Researcher: The target is a DUF4177 domain-containing protein from Roseovarius: MPLYEYKVLPAPTRGRKAPGVKTPEARFALGVEDLLNDMGRAGWEYLRTDILPSEERQGLTSTHTVYRSVAVFRREVVIPGTTQTTATDTAPDTAPLTPRSPDVIETD

The starting nanobody, numbered sequentially along its chain, is: EVQLVESGGGLVQPGGSLRLSCAASGRTDSIDNMAWFRQAPGQEREFVAGIMLLAGATLYADSVRGRFTNSRDNSKNTLYLQMNSLRAEDTAVYYCAATSEYYGYIPRLPSDYNYWGQGTLVTVSS

In silico complex, binder last:
């Protein structure tokens, strides 16, 4: 039975310029696509985008609710000694700086 | 107020290896992305490798994928670029870059980065 870890990131608000990508909406879509593919190369599966309330400080003594758009991802936790998942050298290409490096065992 | 210093460049034969370092100082806790760029004489700076610090996701230019590897030490203040199987076309000045602006995706253009090192020269020649 697989275990999952989750990563939640602020949703992108910036479009990406690229050759042949002219409109603001196309640039925005490319930026979102880039986030999904960047996370996918690190083994993160996109689940959904949500809008969540965040109670934030407004001045010294008050707070207010801000609604934040986020993108939610998950990936399987690799537990040392488990090989039930595909343990091939063709597993998702992960760079040495991915969250799944050995130095993250103690932190998740 | 973020300062980046590259080191580790030098002369190497084709097929050889080098490891570049980028030491970051100042307000490094505000950095969201770091990257390596390179510039050969008469050419524009080109993206080599990038990392999204929040998620640890990495991106490599197609020309270096499988040969170059980004890594960081535990302090998160130093970015390394391990360069293996070097070729003559890898000859360039290599720049470390960082940005404190949040993009979501790994930024790929030089204009996306607002902090730059001075560069370190890598020469691949027989």
């Amino acid at each position: 039975m697989p275990l999952y870890e989750y990563k939640v990131l602020p949703a992108p608000t910036r479009g990406r310029k690229a050759p042949g990508v002219k409109t603001p909406e196309a640039r925005f879509a490319l930026g979102v696509e880039d986030l999904l593919n960047d996370m996918g190369r690190a083994g993160w599966e996109y689940l959904r985008t949500d809008i969540l309330p965040s109670e934030e400080r407004q001045g010294l003594t008050s707070t207010h609710t801000v609604y934040r758009s986020v993108a939610v991802f998950r990936r399987e936790v690799v537990i040392p000694g488990t090989t039930q998942t595909t343990a091939t050298d063709t597993a998702p290409d992960t760079a040495p700086l991915t969250p799944r490096s050995p130095d993250v065992i103690e932190t998740d | 107020e973020v300062q980046l210093v590259e080191s580790g460049g030098g002369l190497v034969q084709p097929g050889g290896s080098l490891r570049l370092s980028c030491a970051a100082s100042g307000r490094t806790d505000s950095i969201d992305n770091m990257a390596w760029f390179r510039q050969a004489p008469g050419q524009e700076r080109e993206f080599v490798a990038g990392i999204m610090l929040l998620a640890g996701a990495t991106l490599y230019a197609d020309s270096v994928r499988g040969r170059f590897t980004n890594s960081r030490d535990n302090s998160k203040n130093t970015l390394y670029l391990q360069m293996n199987s070097l070729r003559a076309e890898d000859t360039a000045v290599y720049y470390c870059a960082a940005t404190s602006e949040y993009y979501g995706y790994i930024p790929r253009l030089p204009s996306d980065y607002n902090y730059w090192g001075q560069g370190t020269l890598v020469t691949v020649s027989s």

Modeller: Every structure and change in binding discussed here is predicted, not measured.

Researcher: Is binding preserved, improved or reduced following L54F, Y102F and I106L in the binder?

Modeller: Greatly reduced, by prediction. In the starting design, CDR2 Leu54 rests on target Leu9, CDR3 Tyr102 hydrogen-bonds to the backbone of target Pro10, and CDR3 Ile106 lies against target Asp38. The variant has no reliable pose. Phenylalanine lacks tyrosine's hydroxyl, which may matter, but any of these changes could be responsible.

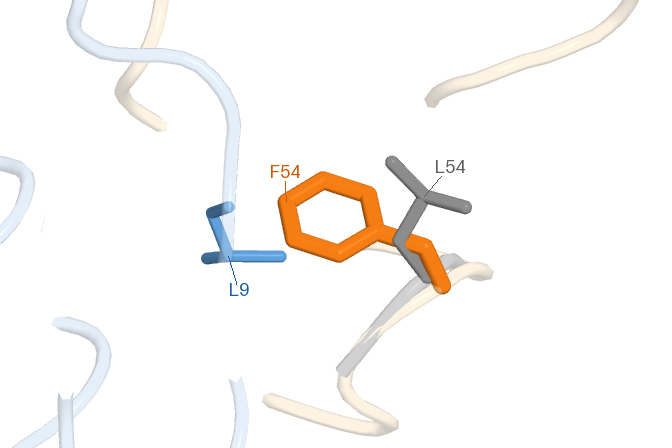
L54F near target Leu9, overlaid on the earlier pose, with the old side chain gray, the new one orange and target residues blue. Dashes in these pictures mark polar contacts in a single prediction; the text goes by what most predictions agree on, which may be fewer bonds.

Researcher: Are I51Y and G104R bad news for binding?

Modeller: Yes, very bad news in the prediction, with no dependable pose. CDR2 Ile51 has no stable target contact, and CDR3 Gly104 only grazes Leu35 on the target's helix. Arginine may need more room than that spot offers, or Tyr51 may disturb the nanobody itself.

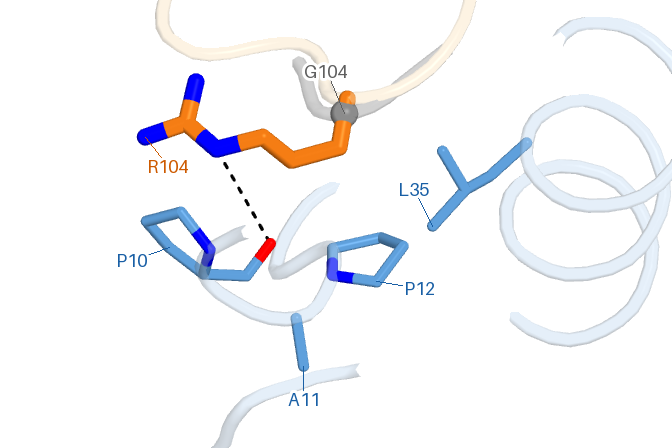
G104R beside target Pro10, Ala11, Pro12 and Leu35.

Researcher: For Y105F with R108N, which way does binding move?

Modeller: In neither direction appreciably, as modelled, so the starting design remains the template. In CDR3, Phe105 loses tyrosine's hydrogen bond to the target's Gly15 backbone but still lies against target Arg16, Gly31 and Asp34. Asn108 gives up salt bridges to target Asp34 and Asp38, yet also removes a positive charge near target Arg16 and Arg41. The pose shifts, bringing binder Met52 onto target Met39, so gains and losses may cancel.

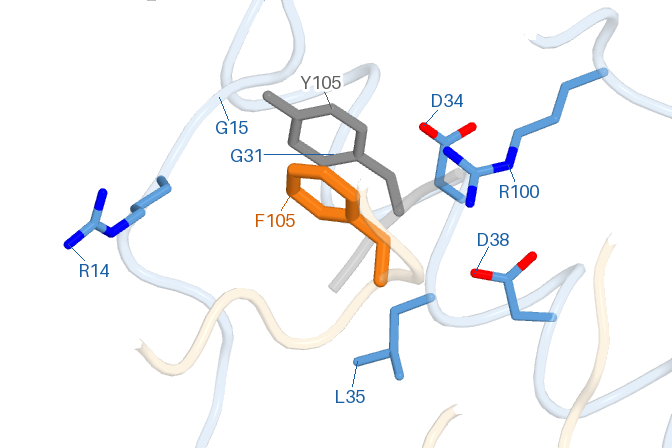
Y105F with target Arg14, Gly15, Gly31, Asp34, Leu35 and Asp38.

Researcher: How do L59I, Y102I and Y105K alter recognition of the target?

Modeller: Predicted recognition worsens sharply, and no convincing pose emerges. CDR2 Leu59 leans on target Arg41 in the template, while both tyrosines offer the target a ring and a backbone hydrogen bond. Losing those rings is a plausible cause, and Lys105 would bring positive charge near target Arg16.

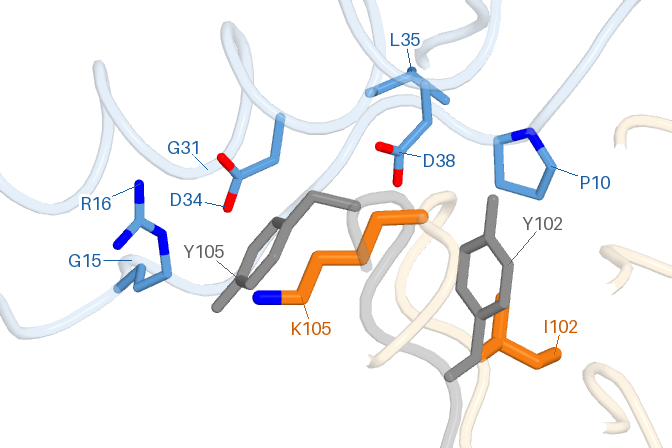
Y105K and Y102I around target Pro10, Gly15, Arg16 and Asp34.

Researcher: Do A57V, E101L and S111E preserve, improve or reduce binding?

Modeller: They improve predicted binding, and this becomes the template. CDR2 Ala57 hardly reaches the target's helix, whereas valine settles against its Asp38, Met39 and Ala42. CDR3 Leu101 forfeits a salt bridge with target Arg14 but keeps its packing there, and Glu111 makes no steady contact. In the shifted pose, binder Tyr102 and Tyr105 gain hydrogen bonds to Arg14. Valine's fuller fit is a likely contributor, though its share is not isolated.

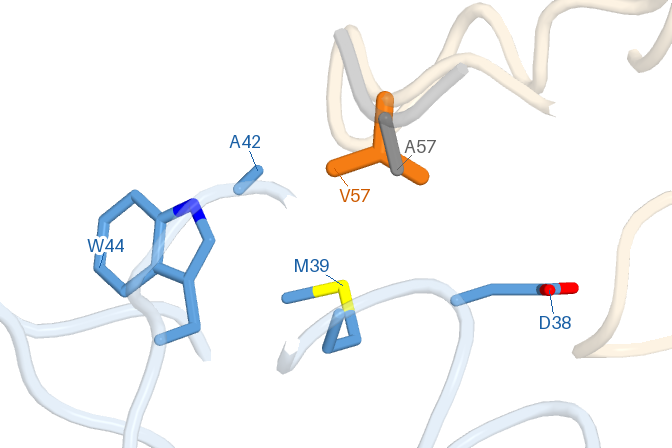
A57V beside target Asp38, Met39, Ala42 and Trp44.

Researcher: Is adding D32Q and M52Y bad news?

Modeller: No, the prediction is good news, and both join the template. CDR2 Met52 only brushes target Leu9 and Leu35, while tyrosine sits against Leu9 in an adjusted pose. A broad ring plausibly covers that hydrophobic side chain better. CDR1 residue 32 has no steady target contact before or after, so any contribution is unexplained.

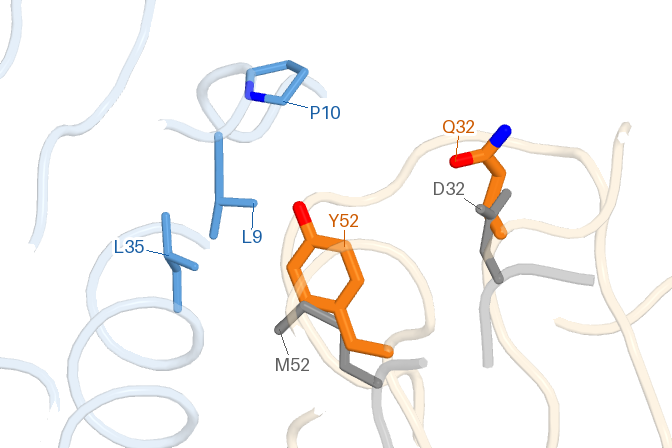
M52Y and D32Q, with target Leu9, Pro10 and Leu35.

Researcher: Which direction does binding take with T58I, Y103L and G104I?

Modeller: Steeply downward in the prediction, without a trustworthy pose. In the template, CDR2 Thr58 makes a backbone hydrogen bond to target Arg41 and touches target Glu106. CDR3 Tyr103 lies on target Arg14, and Gly104 skims target Pro12 and Leu35. Leucine removes an aromatic partner for the arginine, and a branched residue at 104 may crowd the loop.

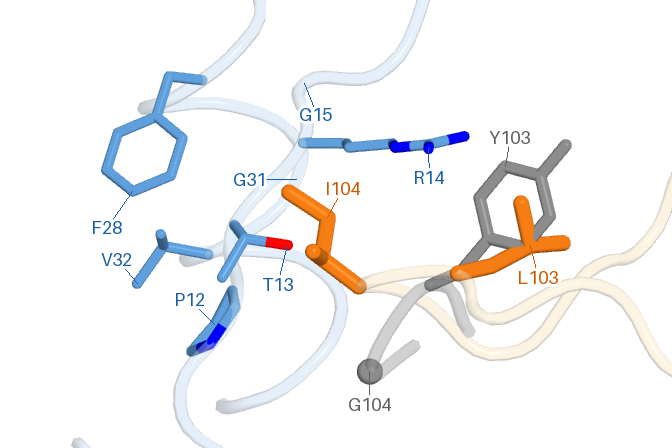
G104I and Y103L near target Pro12, Thr13, Arg14 and Gly15.

Researcher: What do G56V and Y105D do to recognition?

Modeller: It is predicted to become much worse, with no reliable pose. The template's Tyr105 hydrogen-bonds to the target backbone from Arg14 to Arg16 and covers Gly31 and Asp34. Aspartate is too short to do the same and would put negative charge near Asp34. CDR2 Gly56 has no steady contact, but valine could restrict its loop.

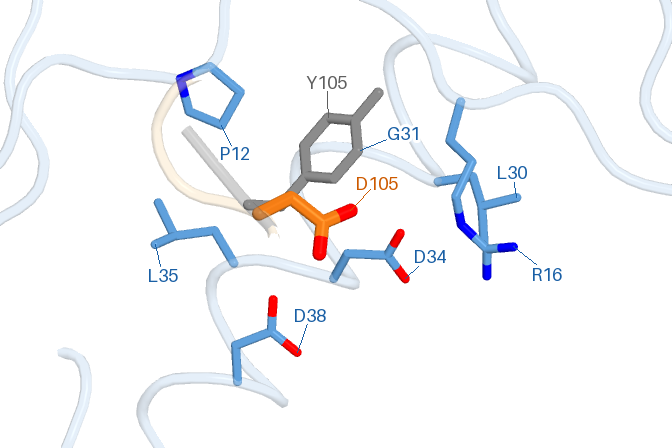
Y105D overlaid on the earlier pose, near target Arg16, Gly31, Asp34 and Asp38.

Researcher: Is binding preserved, improved or reduced after G56F, V57K and L59Y?

Modeller: Heavily reduced, as computed, and the pose is uncertain. These CDR2 changes replace a flexible glycine, put a long charged chain where valine fits against target Met39 and Ala42, and enlarge the residue facing target Arg41. This step cannot separate their effects.

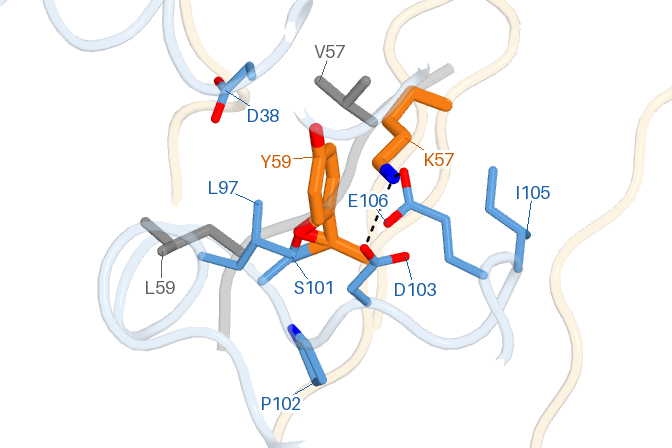
V57K and L59Y, with target Asp38, Asp103, Ile105 and Glu106.

Researcher: Are Y102L and G104D bad news?

Modeller: Yes, predicted binding falls a long way, leaving no credible pose. The template's Tyr102 rests on target Pro10, bonds to its backbone, and uses its own backbone to bond with target Thr13 and Arg14. Leucine has neither ring nor hydroxyl, and Asp104 would place a charge by the nonpolar target residues Pro12 and Leu35.

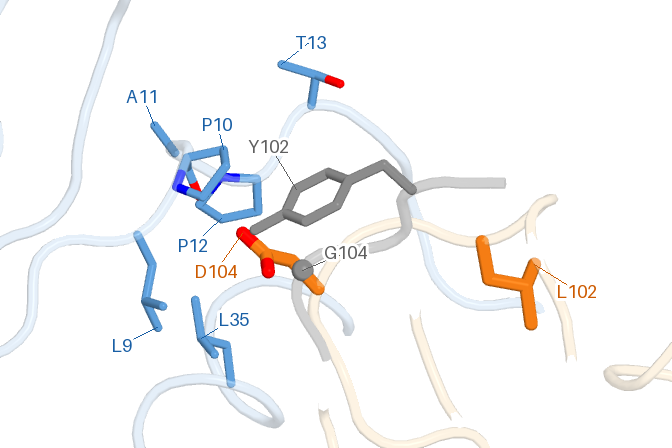
G104D and Y102L around target Pro10, Pro12, Thr13 and Leu35.

Researcher: For Y102W with R108G, which way does binding go?

Modeller: Far downward, by prediction, again without a settled pose. Tryptophan is aromatic but bulkier, and may not reproduce tyrosine's bond to target Pro10. Gly108 removes the salt bridges to target Asp34 and Asp38. The earlier Asn108 variant does without those, which casts suspicion on Trp102 or on glycine loosening the loop.

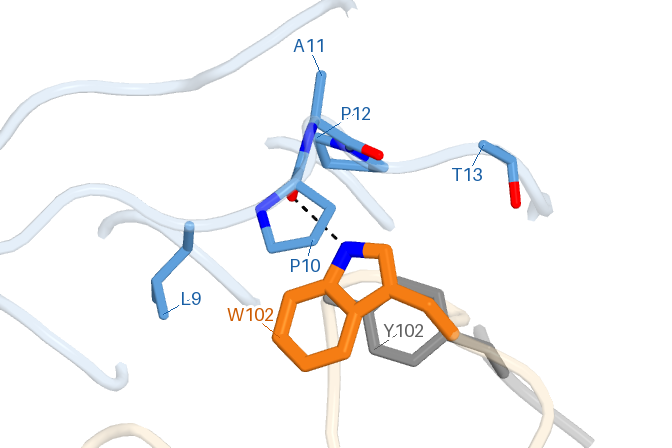
Y102W beside the target stretch from Leu9 to Thr13.

Researcher: How do Y52L and V57A alter recognition?

Modeller: Modelled recognition worsens greatly. Leu52 only grazes target Leu9 and Met39, and Ala57 scarcely reaches target Asp38 and Ala42. As the pose moves, binder Leu54 leaves target Pro10, and binder Tyr105 loses its bond to target Arg14. This suggests that the larger side chains together help seat the nanobody.

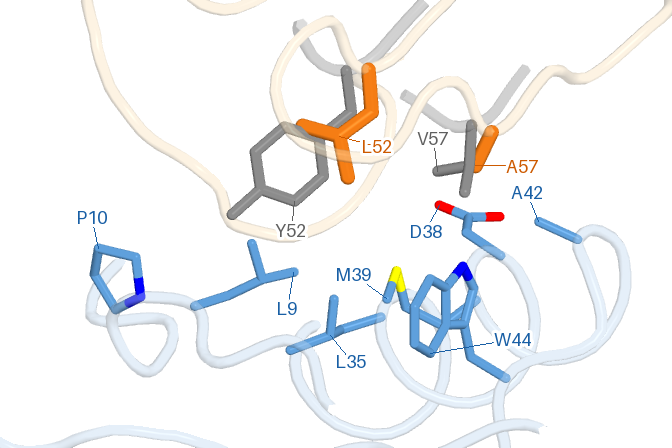
V57A and Y52L with target Leu9, Leu35, Asp38, Met39 and Ala42.

Researcher: Do L54S and L59V preserve, improve or reduce binding?

Modeller: They reduce it substantially in the prediction. Small, polar Ser54 gives up leucine's packing on target Leu9 and Pro10, while Val59 contacts target Asp38 instead of Arg41. The pose shifts, binder Ala55 loses its hold on target Lys7 and Met39, and framework Arg65 approaches the like-charged target Arg41. Both shortened side chains probably cover too little surface.

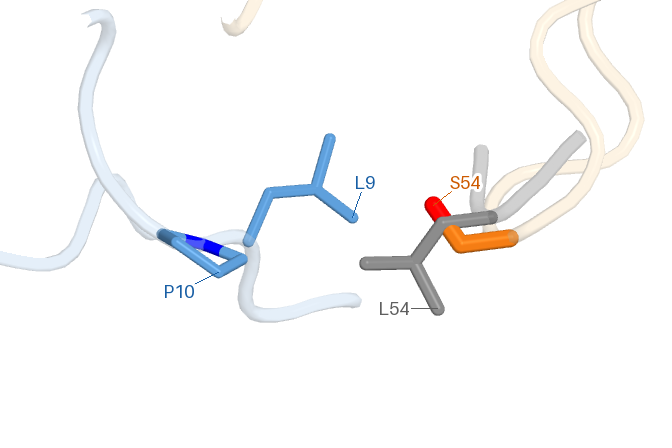
L54S beside target Leu9 and Pro10.

Researcher: Is L101W with G104S bad news?

Modeller: Yes, a large predicted loss. Despite its size, Trp101 makes only glancing contact with target Arg14, where leucine packs. Ser104 gains a hydrogen bond to the target's Pro10 backbone and presses on Pro12, but the pose shifts. Added contacts need not mean a better fit, and even serine may be too large here.

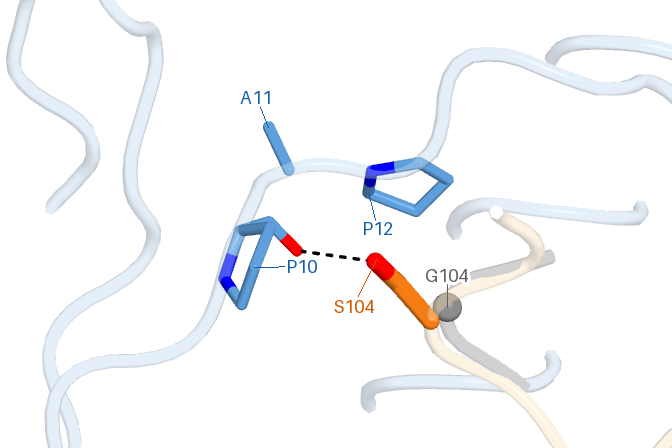
G104S next to target Pro10, Ala11 and Pro12.

Researcher: Which direction does binding take when G104S comes with V57L?

Modeller: Sharply downward, as modelled. Ser104 again meets target Pro12, and Leu57 keeps target Asp38 and Met39 but loses Ala42. The shifted binder also loses the contacts of its Tyr52 with target Leu9 and its Ala55 with Met39. Either enlargement could be pushing the surfaces out of register.

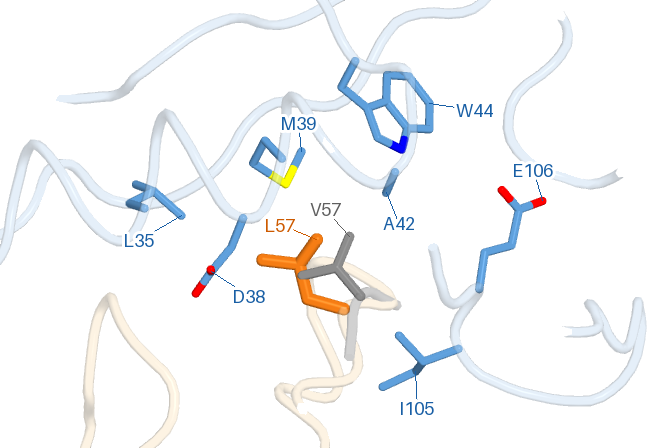
V57L near target Leu35, Asp38, Met39, Ala42 and Trp44.

Researcher: How do V57M and Y105R affect recognition?

Modeller: The prediction is much poorer recognition. Met57 reaches the same target residues as valine. Arg105 retains bonds to the target backbone at Arg14 and Gly15, but loses the one at Arg16 and brings like charge close to that residue. Binder Tyr52 and Ala55 lose packing as the pose moves. Repulsion and the missing ring may both count.

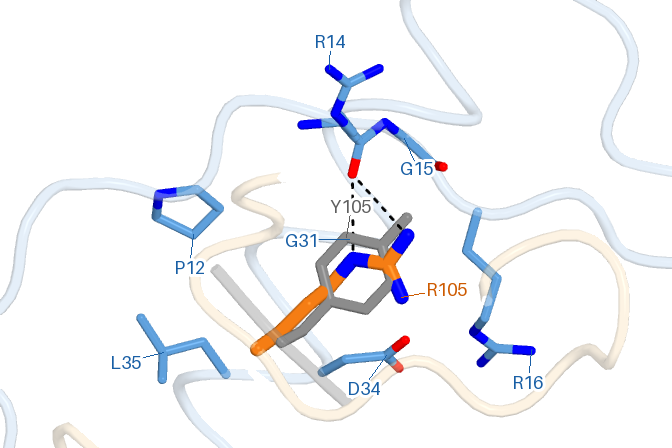
Y105R among target Arg14, Gly15, Arg16, Gly31 and Leu35.

Researcher: Is binding preserved, improved or reduced following Y105A and L109I?

Modeller: Severely reduced, by prediction, with no dependable pose. Alanine removes the ring and hydroxyl that span the target's loop and helix. CDR3 Leu109 only skims target Lys17 in the template, so position 105 is the likelier cause.

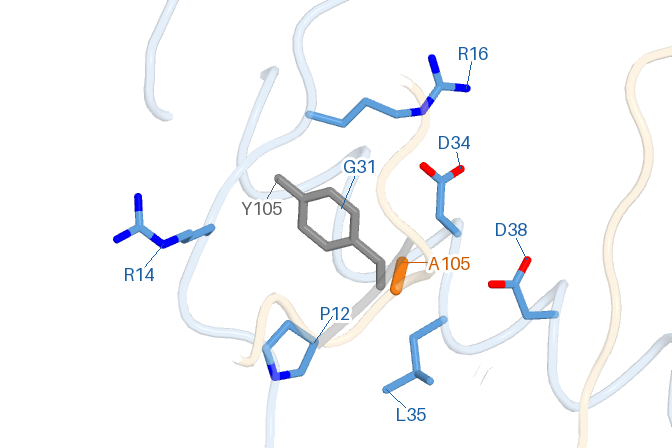
Y105A near target Arg14, Arg16, Gly31 and Asp34.

Researcher: Are L59Y and S100T bad news?

Modeller: No, predicted binding improves, and both enter the template. Tyr59 lies against target Arg41 as leucine does, and an aromatic face suits arginine's flat, charged group. CDR3 residue 100 has no steady contact either way. Binder Tyr52 gains target Leu35, and binder Tyr103 forms a backbone hydrogen bond with target Thr13. Some helix contacts are lost and binder Arg65 nears Arg41, so the contacts only partly explain the gain. The earlier loss with L59Y probably owes more to its companions, G56F and V57K.

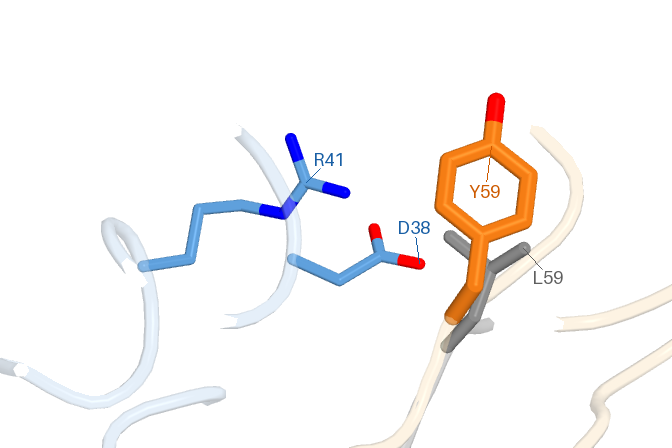
L59Y beside target Asp38 and Arg41.

Researcher: Which design is best overall?

Modeller: This template, carrying D32Q, M52Y, A57V, L59Y, S100T, E101L and S111E. It has a confidently modelled interface and is predicted to bind far better than the start: EVQLVESGGGLVQPGGSLRLSCAASGRTDSIQNMAWFRQAPGQEREFVAGIYLLAGVTYYADSVRGRFTNSRDNSKNTLYLQMNSLRAEDTAVYYCAATTLYYGYIPRLPEDYNYWGQGTLVTVSS

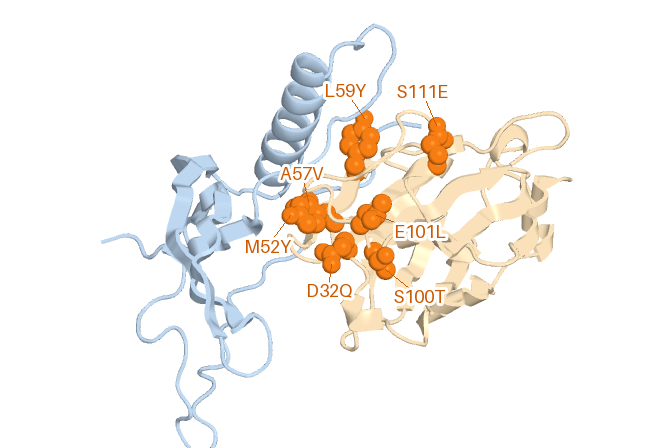
The final complex, with the target pale blue, the binder pale orange and side chains that differ from the start as orange spheres.

Researcher: What does this target want from a binder?

Modeller: The predictions favor hydrophobic and aromatic CDR2 side chains: Tyr52 and Leu54 over target Leu9, compact Val57 against Asp38 and Met39 on the target's helix, and Tyr59 on its Arg41.

In CDR3, they favor Tyr102 bonding to the target's Pro10 backbone, Leu101 and Tyr103 against its Arg14, and glycine at 104. Position 105 appears to need an aromatic ring between the target's loop and helix, with tyrosine adding backbone hydrogen bonds. Salt bridges from binder positions 101 and 108 seem more negotiable.

They disfavor replacing Tyr102, adding a side chain at 56 or 104, putting charged or tiny residues at 105, shrinking 52 or 54, and moving away from valine at 57. Since the changes all come in combinations, these preferences remain inferences.